Biochemist: The target is an Actinomycetota protein with an Activator of Hsp90 ATPase homologue 1/2-like C-terminal domain. The site combines loops with a helix and nearby strands.

Target sequence: MSTTAVEAIRKTVLVDFTPAEAFDLFTARIASWWPVRTHSYGGDDVTSVVLEPRVGGRLYEVTDKGEQDWGSVLAWEPPHRLLLDWQIGEACGTEVEVTFEPEGPGARVVLEHRGFGESDPRERYAGGWDVVLAPFVESASKKD

Starting minibinder, our first reference: SKIRLGDVEVDDDNIDEAAEEIADQIIEFVKEHGKDANRDVRPKYMFPGFPGDLEDAEKFVDIVEKYIKTGNEEELYRDLRKLLEKLLQ

Predicted complex (target, then binder):
Amino acid sequence: MSTTAVEAIRKTVLVDFTPAEAFDLFTARIASWWPVRTHSYGGDDVTSVVLEPRVGGRLYEVTDKGEQDWGSVLAWEPPHRLLLDWQIGEACGTEVEVTFEPEGPGARVVLEHRGFGESDPRERYAGGWDVVLAPFVESASKKD
Amino acid sequence: SKIRLGDVEVDDDNIDEAAEEIADQIIEFVKEHGKDANRDVRPKYMFPGFPGDLEDAEKFVDIVEKYIKTGNEEELYRDLRKLLEKLLQ
Repeated sequence: MSTTAVEAIRKTVLVDFTPAEAFDLFTARIASWWPVRTHSYGGDDVTSVVLEPRVGGRLYEVTDKGEQDWGSVLAWEPPHRLLLDWQIGEACGTEVEVTFEPEGPGARVVLEHRGFGESDPRERYAGGWDVVLAPFVESASKKD
Repeated sequence: SKIRLGDVEVDDDNIDEAAEEIADQIIEFVKEHGKDANRDVRPKYMFPGFPGDLEDAEKFVDIVEKYIKTGNEEELYRDLRKLLEKLLQ
């Protein structure tokens, strides 16, 4: 008898950036928009958030006291797809997939967080992703 | 309506008790960790998820930071209860 899989969290946002620009913003420039004051271990002490651009790369925050991992890269397929092993808290052992596809002059970005067990507090993470993605969309909404 | 903050479930029926429990957790955490407490508080309450928007999450951080600076337990309780009321709406 297989365990019934819990439905994945799926968020879709539309951004003004092209898929390549949005992929770069989400990955190489993650520190420019991620809400570290609330959604990190170090808060205001965080000096950087780094996503290493390769399979097996790390996603981690940096403070003056060192590094703290958030996860690792399972798939690196720029500009269209990123897959992360998510290692934070009660979500440890889950996966976050982010895809970037053309939508008019911009991009349709889909985040899917999956692999929750039936006892996991999935609903808290759904709200958390809305909080995190809001500054991403804001950062991706104006071209200069 | 019902929310969860850290390991505490909150609803209209238990809001006073929930605010006291969350306040007690924060007080105990500060007793153990002092000024460094905030580095460990965020993963408990924010960073698997927070049941509000970013402004609400920042308000929770402000409440905890104020308590770390002042030690005012009654103010901590009142601030948390007010935030929980907003989150339950």

Structural biologist: All structures and outcomes here come from computational prediction, not measurement.

Biochemist: The first trial changes the binder by Arg39Met/Arg42Glu/Leu54Thr. Arg39 grazes target Tyr41, Arg42 hydrogen-bonds to the backbone of target Arg37 and Tyr41, and Leu54 meets target Val131. What is the impact?

Structural biologist: Predicted binding strength falls sharply, with no reliable placement. Glutamate probably cannot replace arginine's hydrogen-bond donors.

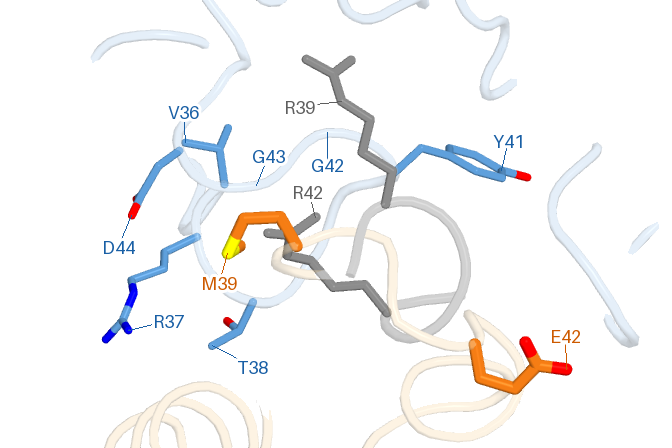
Arg42Glu and Arg39Met overlaid on the reference pose near target Arg37 and Tyr41, with old side chains gray, new ones orange and target residues blue. Throughout, dashed lines are the polar contacts of just the one model drawn; the description keeps to bonds found in a majority of the models.

Biochemist: Loop residue Phe47 nestles against target His39, Ser40, Tyr41, Trp70 and Ile88, while Gly49 and Phe50 brush target Arg124. What follows from Phe47Arg/Gly49Asp/Phe50Leu?

Structural biologist: Modelled binding becomes much weaker, and the arrangement is uncertain. A charge may suit that largely aromatic pocket poorly.

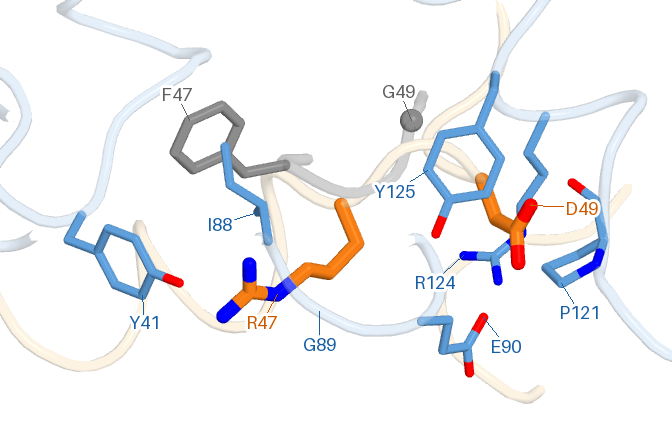
Phe47Arg and Gly49Asp overlaid on the reference pose near target Tyr41 and Arg124.

Biochemist: Arg42 and Glu58, on separate helices, both contact target Thr38. Where does Arg42Val/Glu58Ile land?

Structural biologist: Far below the reference, with no dependable pose predicted. Valine cannot reproduce arginine's hydrogen bonds, and both β-branched newcomers may strain their helices.

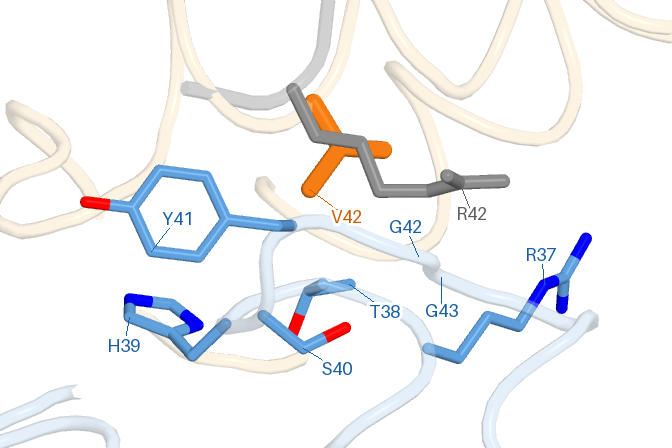
Arg42Val beside target Arg37, Thr38 and Tyr41.

Biochemist: In the third helix, Val61 touches target Thr38, and Glu65 forms a salt bridge with target Arg37 near target Asp44. Would Val61Ser/Glu65Arg tighten or loosen the grip?

Structural biologist: Loosen it greatly, the predictions say, leaving no trustworthy complex. Facing one arginine with another plausibly turns attraction into repulsion.

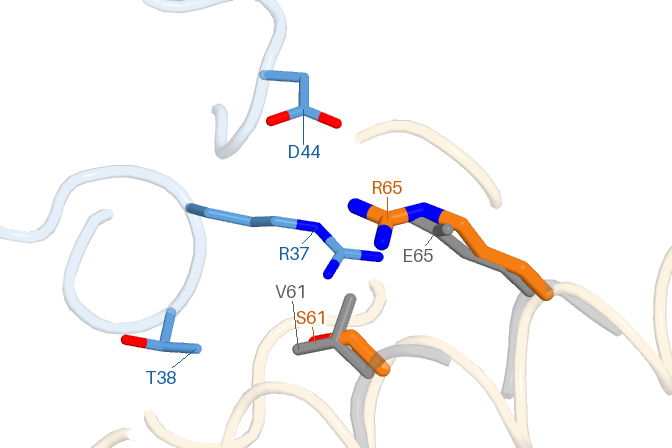
Glu65Arg and Val61Ser overlaid on the reference pose near target Arg37, Thr38 and Asp44.

Biochemist: Would you expect Asp36Lys/Arg42Gly/Phe47Tyr to loosen the hold? Asp36 skims target Lys65, Arg42 bonds to the target backbone, and Phe47 occupies the pocket.

Structural biologist: Yes, the predicted hold loosens. Tyr47 hydrogen-bonds to the backbone of target His39 but loses target Tyr41 and Trp70, and Gly42 makes only faint contact. Those losses probably outweigh the gain.

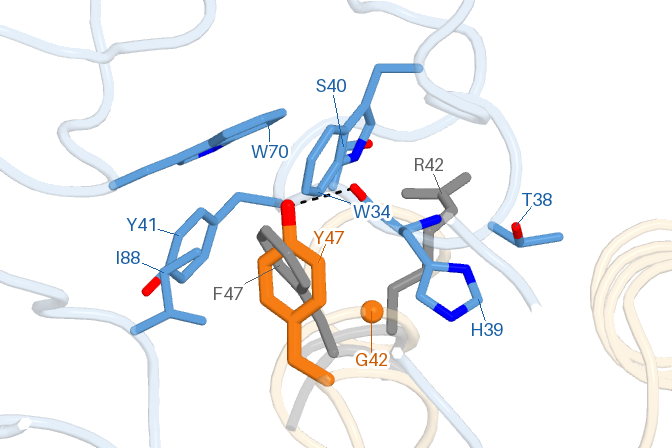
Phe47Tyr and Arg42Gly near target Thr38, His39 and Trp70.

Biochemist: Pro48 rests on target Tyr125, and Val61 on target Thr38. Does Pro48Tyr/Val61Tyr outperform the reference?

Structural biologist: No, it is predicted to underperform. Tyr48 adds hydrogen bonds to the backbone of target Gly89 and Glu90, but Tyr61 meets target Arg37 and Asp44, and Glu65 loses its salt bridge. The ring may crowd that pair.

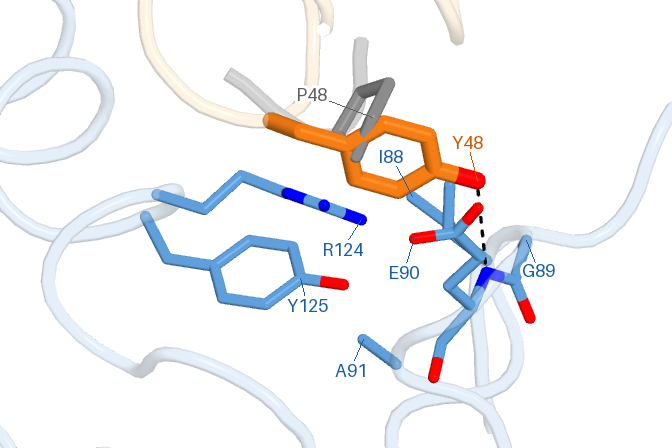
Pro48Tyr near target Gly89, Glu90 and Tyr125.

Biochemist: Met46 and Val61 both lean on target Thr38. How does Met46Phe/Val61Ile affect binding strength?

Structural biologist: Computed strength is about the same. Phe46 adds target His39, while Ile61 only grazes target Arg37 and Thr38. These hydrophobic substitutes seem tolerated, but the reference stays.

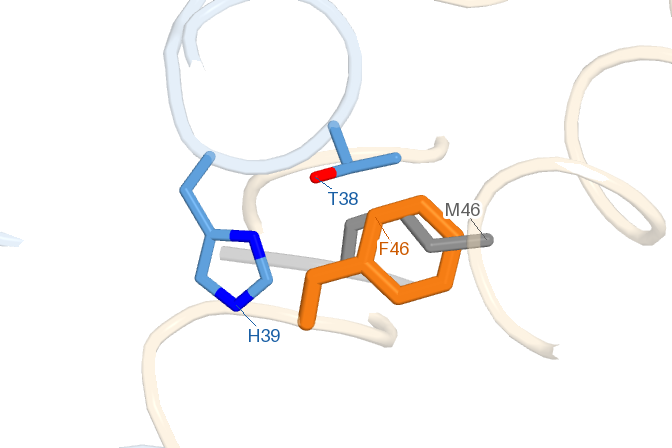
Met46Phe beside target Thr38 and His39.

Biochemist: Phe50 skims target Arg124, Gly127 and Gly128, and Val61 meets target Thr38. What consequence does Phe50Asn/Val61Glu have?

Structural biologist: Predicted binding becomes far weaker, without a settled pose. Glu61 may put a charge where a nonpolar group fits better.

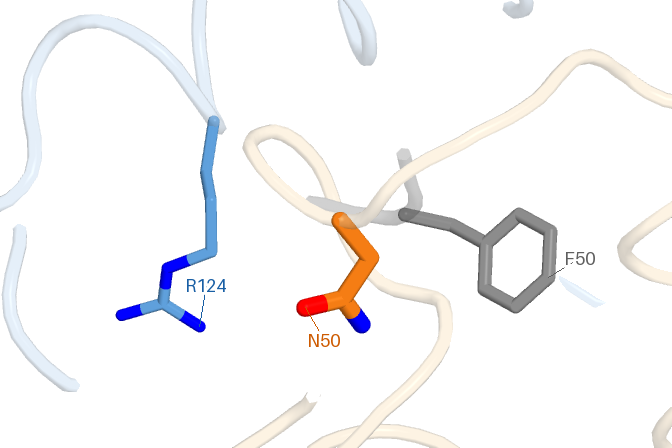
Phe50Asn overlaid on the reference pose near target Arg124.

Biochemist: Where does Arg39His/Phe47Trp fall? Arg39 brushes target Tyr41, and Phe47 fills the pocket.

Structural biologist: On par in the predictions, so it is not kept. His39 sits more fully against target Tyr41, and Trp47 retains phenylalanine's partners, suggesting room for a larger ring.

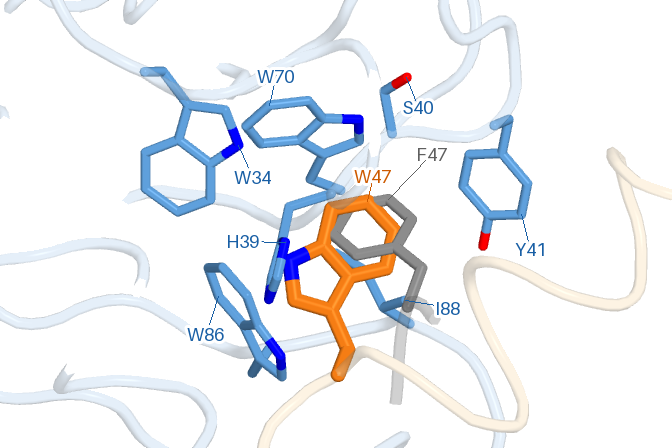
Phe47Trp among target His39, Tyr41, Trp70 and Ile88.

Biochemist: Would Phe47Ile/Ala57Val tighten or loosen the grip? These replace the pocket ring and a small side chain against target Thr38.

Structural biologist: The modelled grip loosens greatly, with no clear placement. Isoleucine lacks a flat aromatic face, and valine might crowd target Thr38.

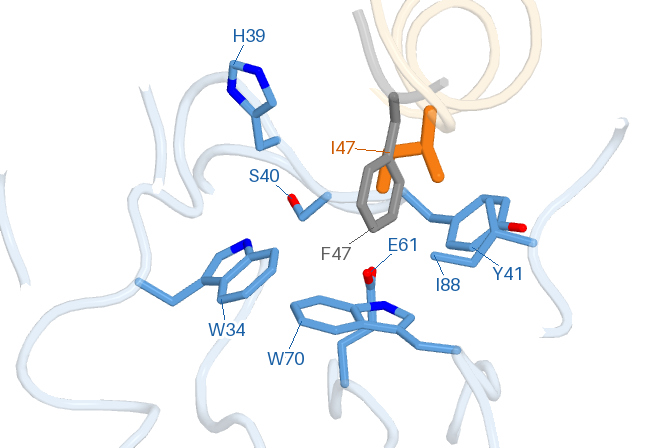
Phe47Ile near target His39, Tyr41 and Trp70.

Biochemist: Arg39 lightly meets target Tyr41, and Glu58 contacts target Thr38. Would Arg39Asn/Glu58Gln loosen the hold?

Structural biologist: No, the predicted hold is essentially unchanged, as is the reference. Asn39 grazes target Tyr41 and Gly42, and Gln58 keeps target Thr38. Neither original charge appears essential.

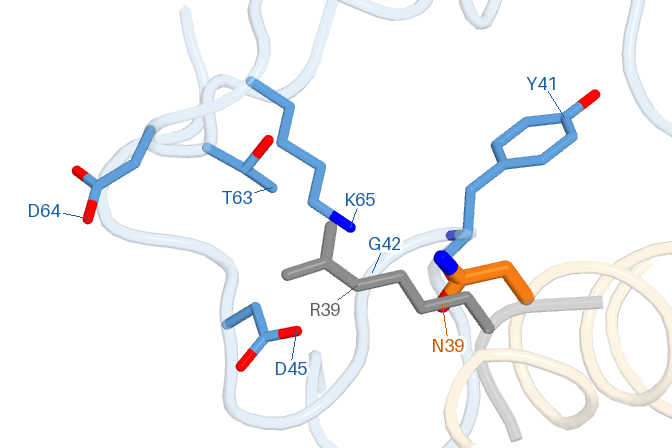
Arg39Asn near target Tyr41 and Gly42.

Biochemist: Phe47 sits in the pocket, and Asp62 forms a salt bridge with target Arg37. Does Phe47Met/Asp62Pro beat the reference?

Structural biologist: No, it is computed to do far worse, with no credible pose. Proline removes the charge and probably disrupts the helix, so methionine cannot be judged separately.

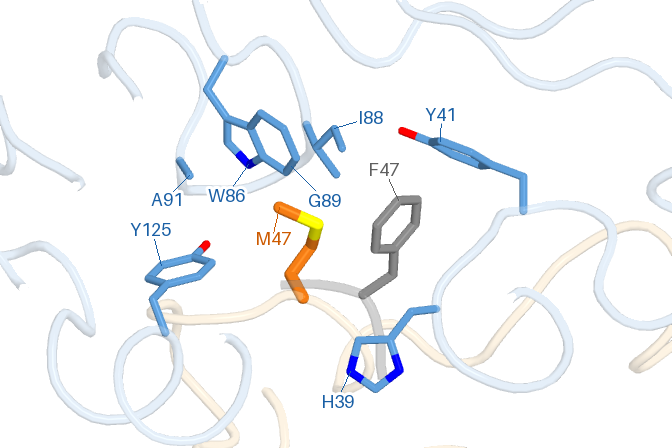
Phe47Met overlaid on the reference pose near target His39, Tyr41 and Ile88.

Biochemist: Met46 contacts target Thr38, Phe50 skims the target helix, and Asp53 brushes target Val131. What is the impact of Met46Leu/Phe50Gln/Asp53Glu?

Structural biologist: Predicted binding strength increases, making this the new reference. Leu46 keeps target Thr38, and its backbone hydrogen-bonds to target His39. Gln50 and Glu53 touch only lightly. Binder Arg4 no longer sits near the like-charged target Arg124, though Pro48 loses target Tyr125. The added bond and reduced repulsion may help, but no single replacement can be credited.

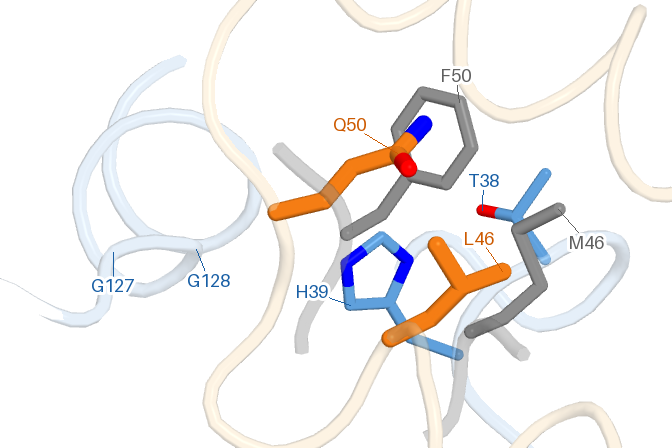
Phe50Gln and Met46Leu near target Thr38, His39, Gly127 and Gly128.

Biochemist: Strand residue Glu9 has no consistent target partner, while Glu58 and Val61 contact target Thr38. What follows from Glu9Ile/Glu58Ile/Val61Thr?

Structural biologist: Much weaker predicted binding, and an uncertain arrangement. Both variants with Ile58 fare badly, so branching there may be unwelcome.

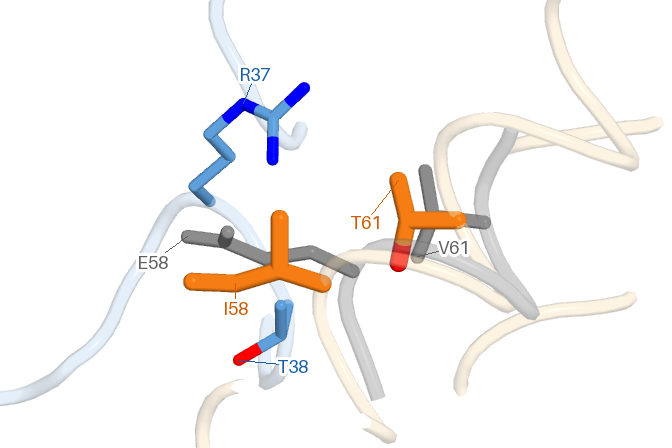
Glu58Ile and Val61Thr near target Arg37 and Thr38.

Biochemist: Arg42 now bonds to the backbone of target Ser40, Tyr41 and Gly42, Phe47 holds the pocket, and Glu9 remains unpartnered. Where does Glu9Leu/Arg42Glu/Phe47Glu land?

Structural biologist: Far below the reference, with no reliable complex predicted. Carboxylates probably suit neither backbone carbonyls nor a nonpolar pocket.

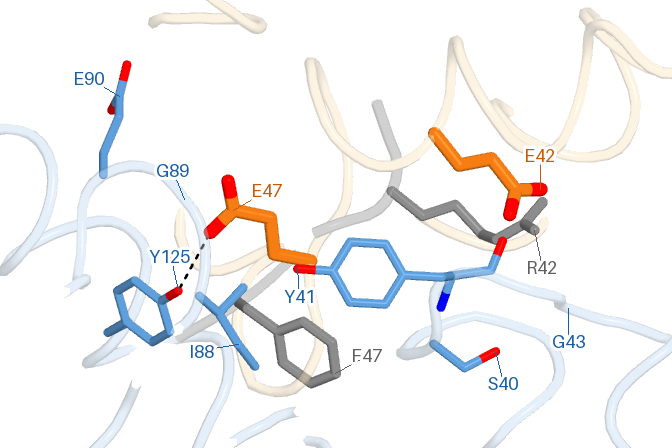
Arg42Glu and Phe47Glu near target Ser40, Tyr41 and Ile88.

Biochemist: Pro43, in the second helix, lies against target Tyr41, and Val61 against target Thr38. Would Pro43Glu/Val61Met tighten or loosen the grip?

Structural biologist: Tighten it, by prediction, and this becomes the reference. Glu43 keeps target Tyr41, while Met61 only grazes target Arg37 and Thr38. The binder shifts: Pro48 meets target Arg124 and Tyr125, Leu54 gains target Pro35, and Glu58 leaves target Thr38. The benefit may come from this reseating.

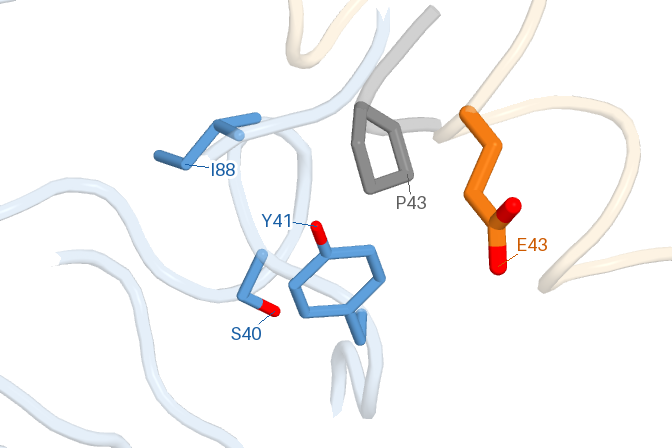
Pro43Glu near target Ser40, Tyr41 and Ile88.

Biochemist: Leu46 contacts target Thr38 and His39, Gln50 skims the target helix, and Asp62 pairs with target Arg37. Would Leu46Tyr/Gln50Leu/Asp62Gln loosen the hold?

Structural biologist: Yes, greatly in the predictions, with no dependable placement. Glutamine cannot form that salt bridge, which is one possible cause.

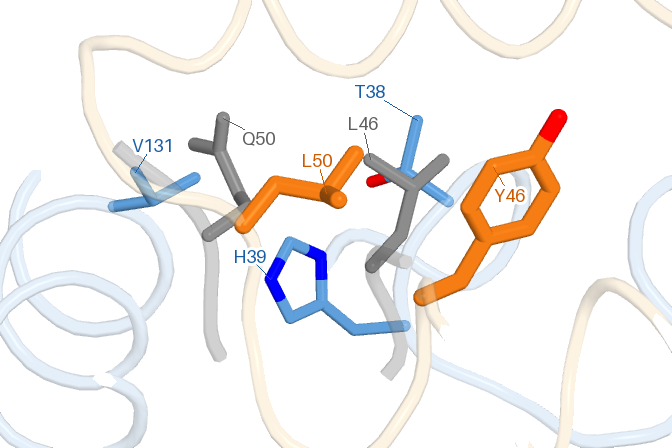
Gln50Leu and Leu46Tyr near target Thr38, His39 and Val131.

Biochemist: Arg42 bonds to the target backbone, Phe47 fills the pocket, and Pro48 meets target Arg124 and Tyr125. Does Arg42Ala/Phe47Trp/Pro48Leu outperform the reference?

Structural biologist: No, its predicted binding is far worse. Trp47 keeps the pocket and adds target Trp34, but Ala42 loses the hydrogen bonds and Leu48 loses target Arg124. Since tryptophan is tolerated in an earlier trial, suspicion falls on the other two.

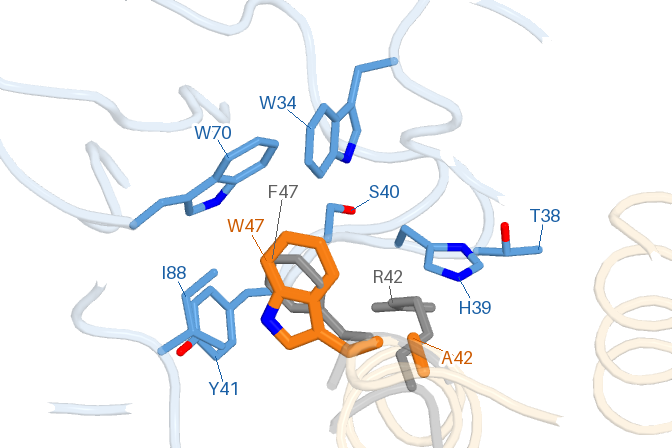
Phe47Trp and Arg42Ala near target Trp34, Thr38 and Trp70.

Biochemist: Which design is best overall?

Structural biologist: The one carrying Pro43Glu/Met46Leu/Phe50Gln/Asp53Glu/Val61Met. It is predicted to bind far better than the start, with a confidently modelled interface.

Final sequence: SKIRLGDVEVDDDNIDEAAEEIADQIIEFVKEHGKDANRDVREKYLFPGQPGELEDAEKFMDIVEKYIKTGNEEELYRDLRKLLEKLLQ

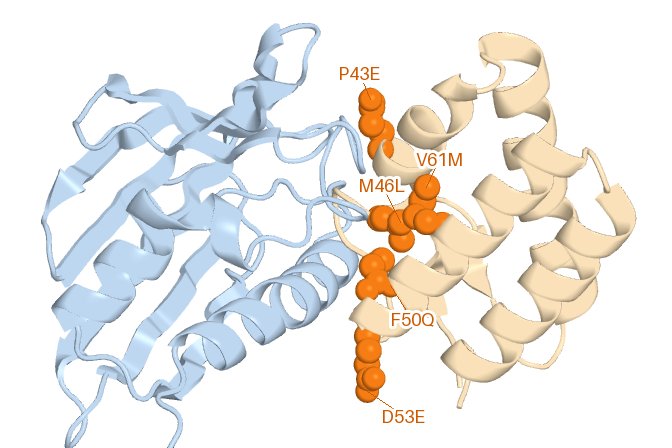
The final complex, target pale blue and binder pale orange, with side chains that differ from the start as orange spheres.

Biochemist: What does this target want from a binder?

Structural biologist: The predictions favor arginine at binder position 42, bonding to the target's loop backbone, and phenylalanine or tryptophan at 47, against target Tyr41, Trp70 and Ile88. They favor acids at 62 and 65 facing target Arg37, with hydrophobic Leu46 and small Ala57 against target Thr38. Binder Pro48 and Leu54 meet the target helix, where the backbones of binder Lys44 and Gly49 also bond to target Arg124. Glutamate at 43, glutamine at 50 and methionine at 61 belong to the favored combinations.

Variants fare worse when they replace Arg42, lose the ring at 47, remove either acid, or put isoleucine at 58 or serine, threonine, glutamate or tyrosine at 61. Every trial combines replacements, so these preferences remain inferences.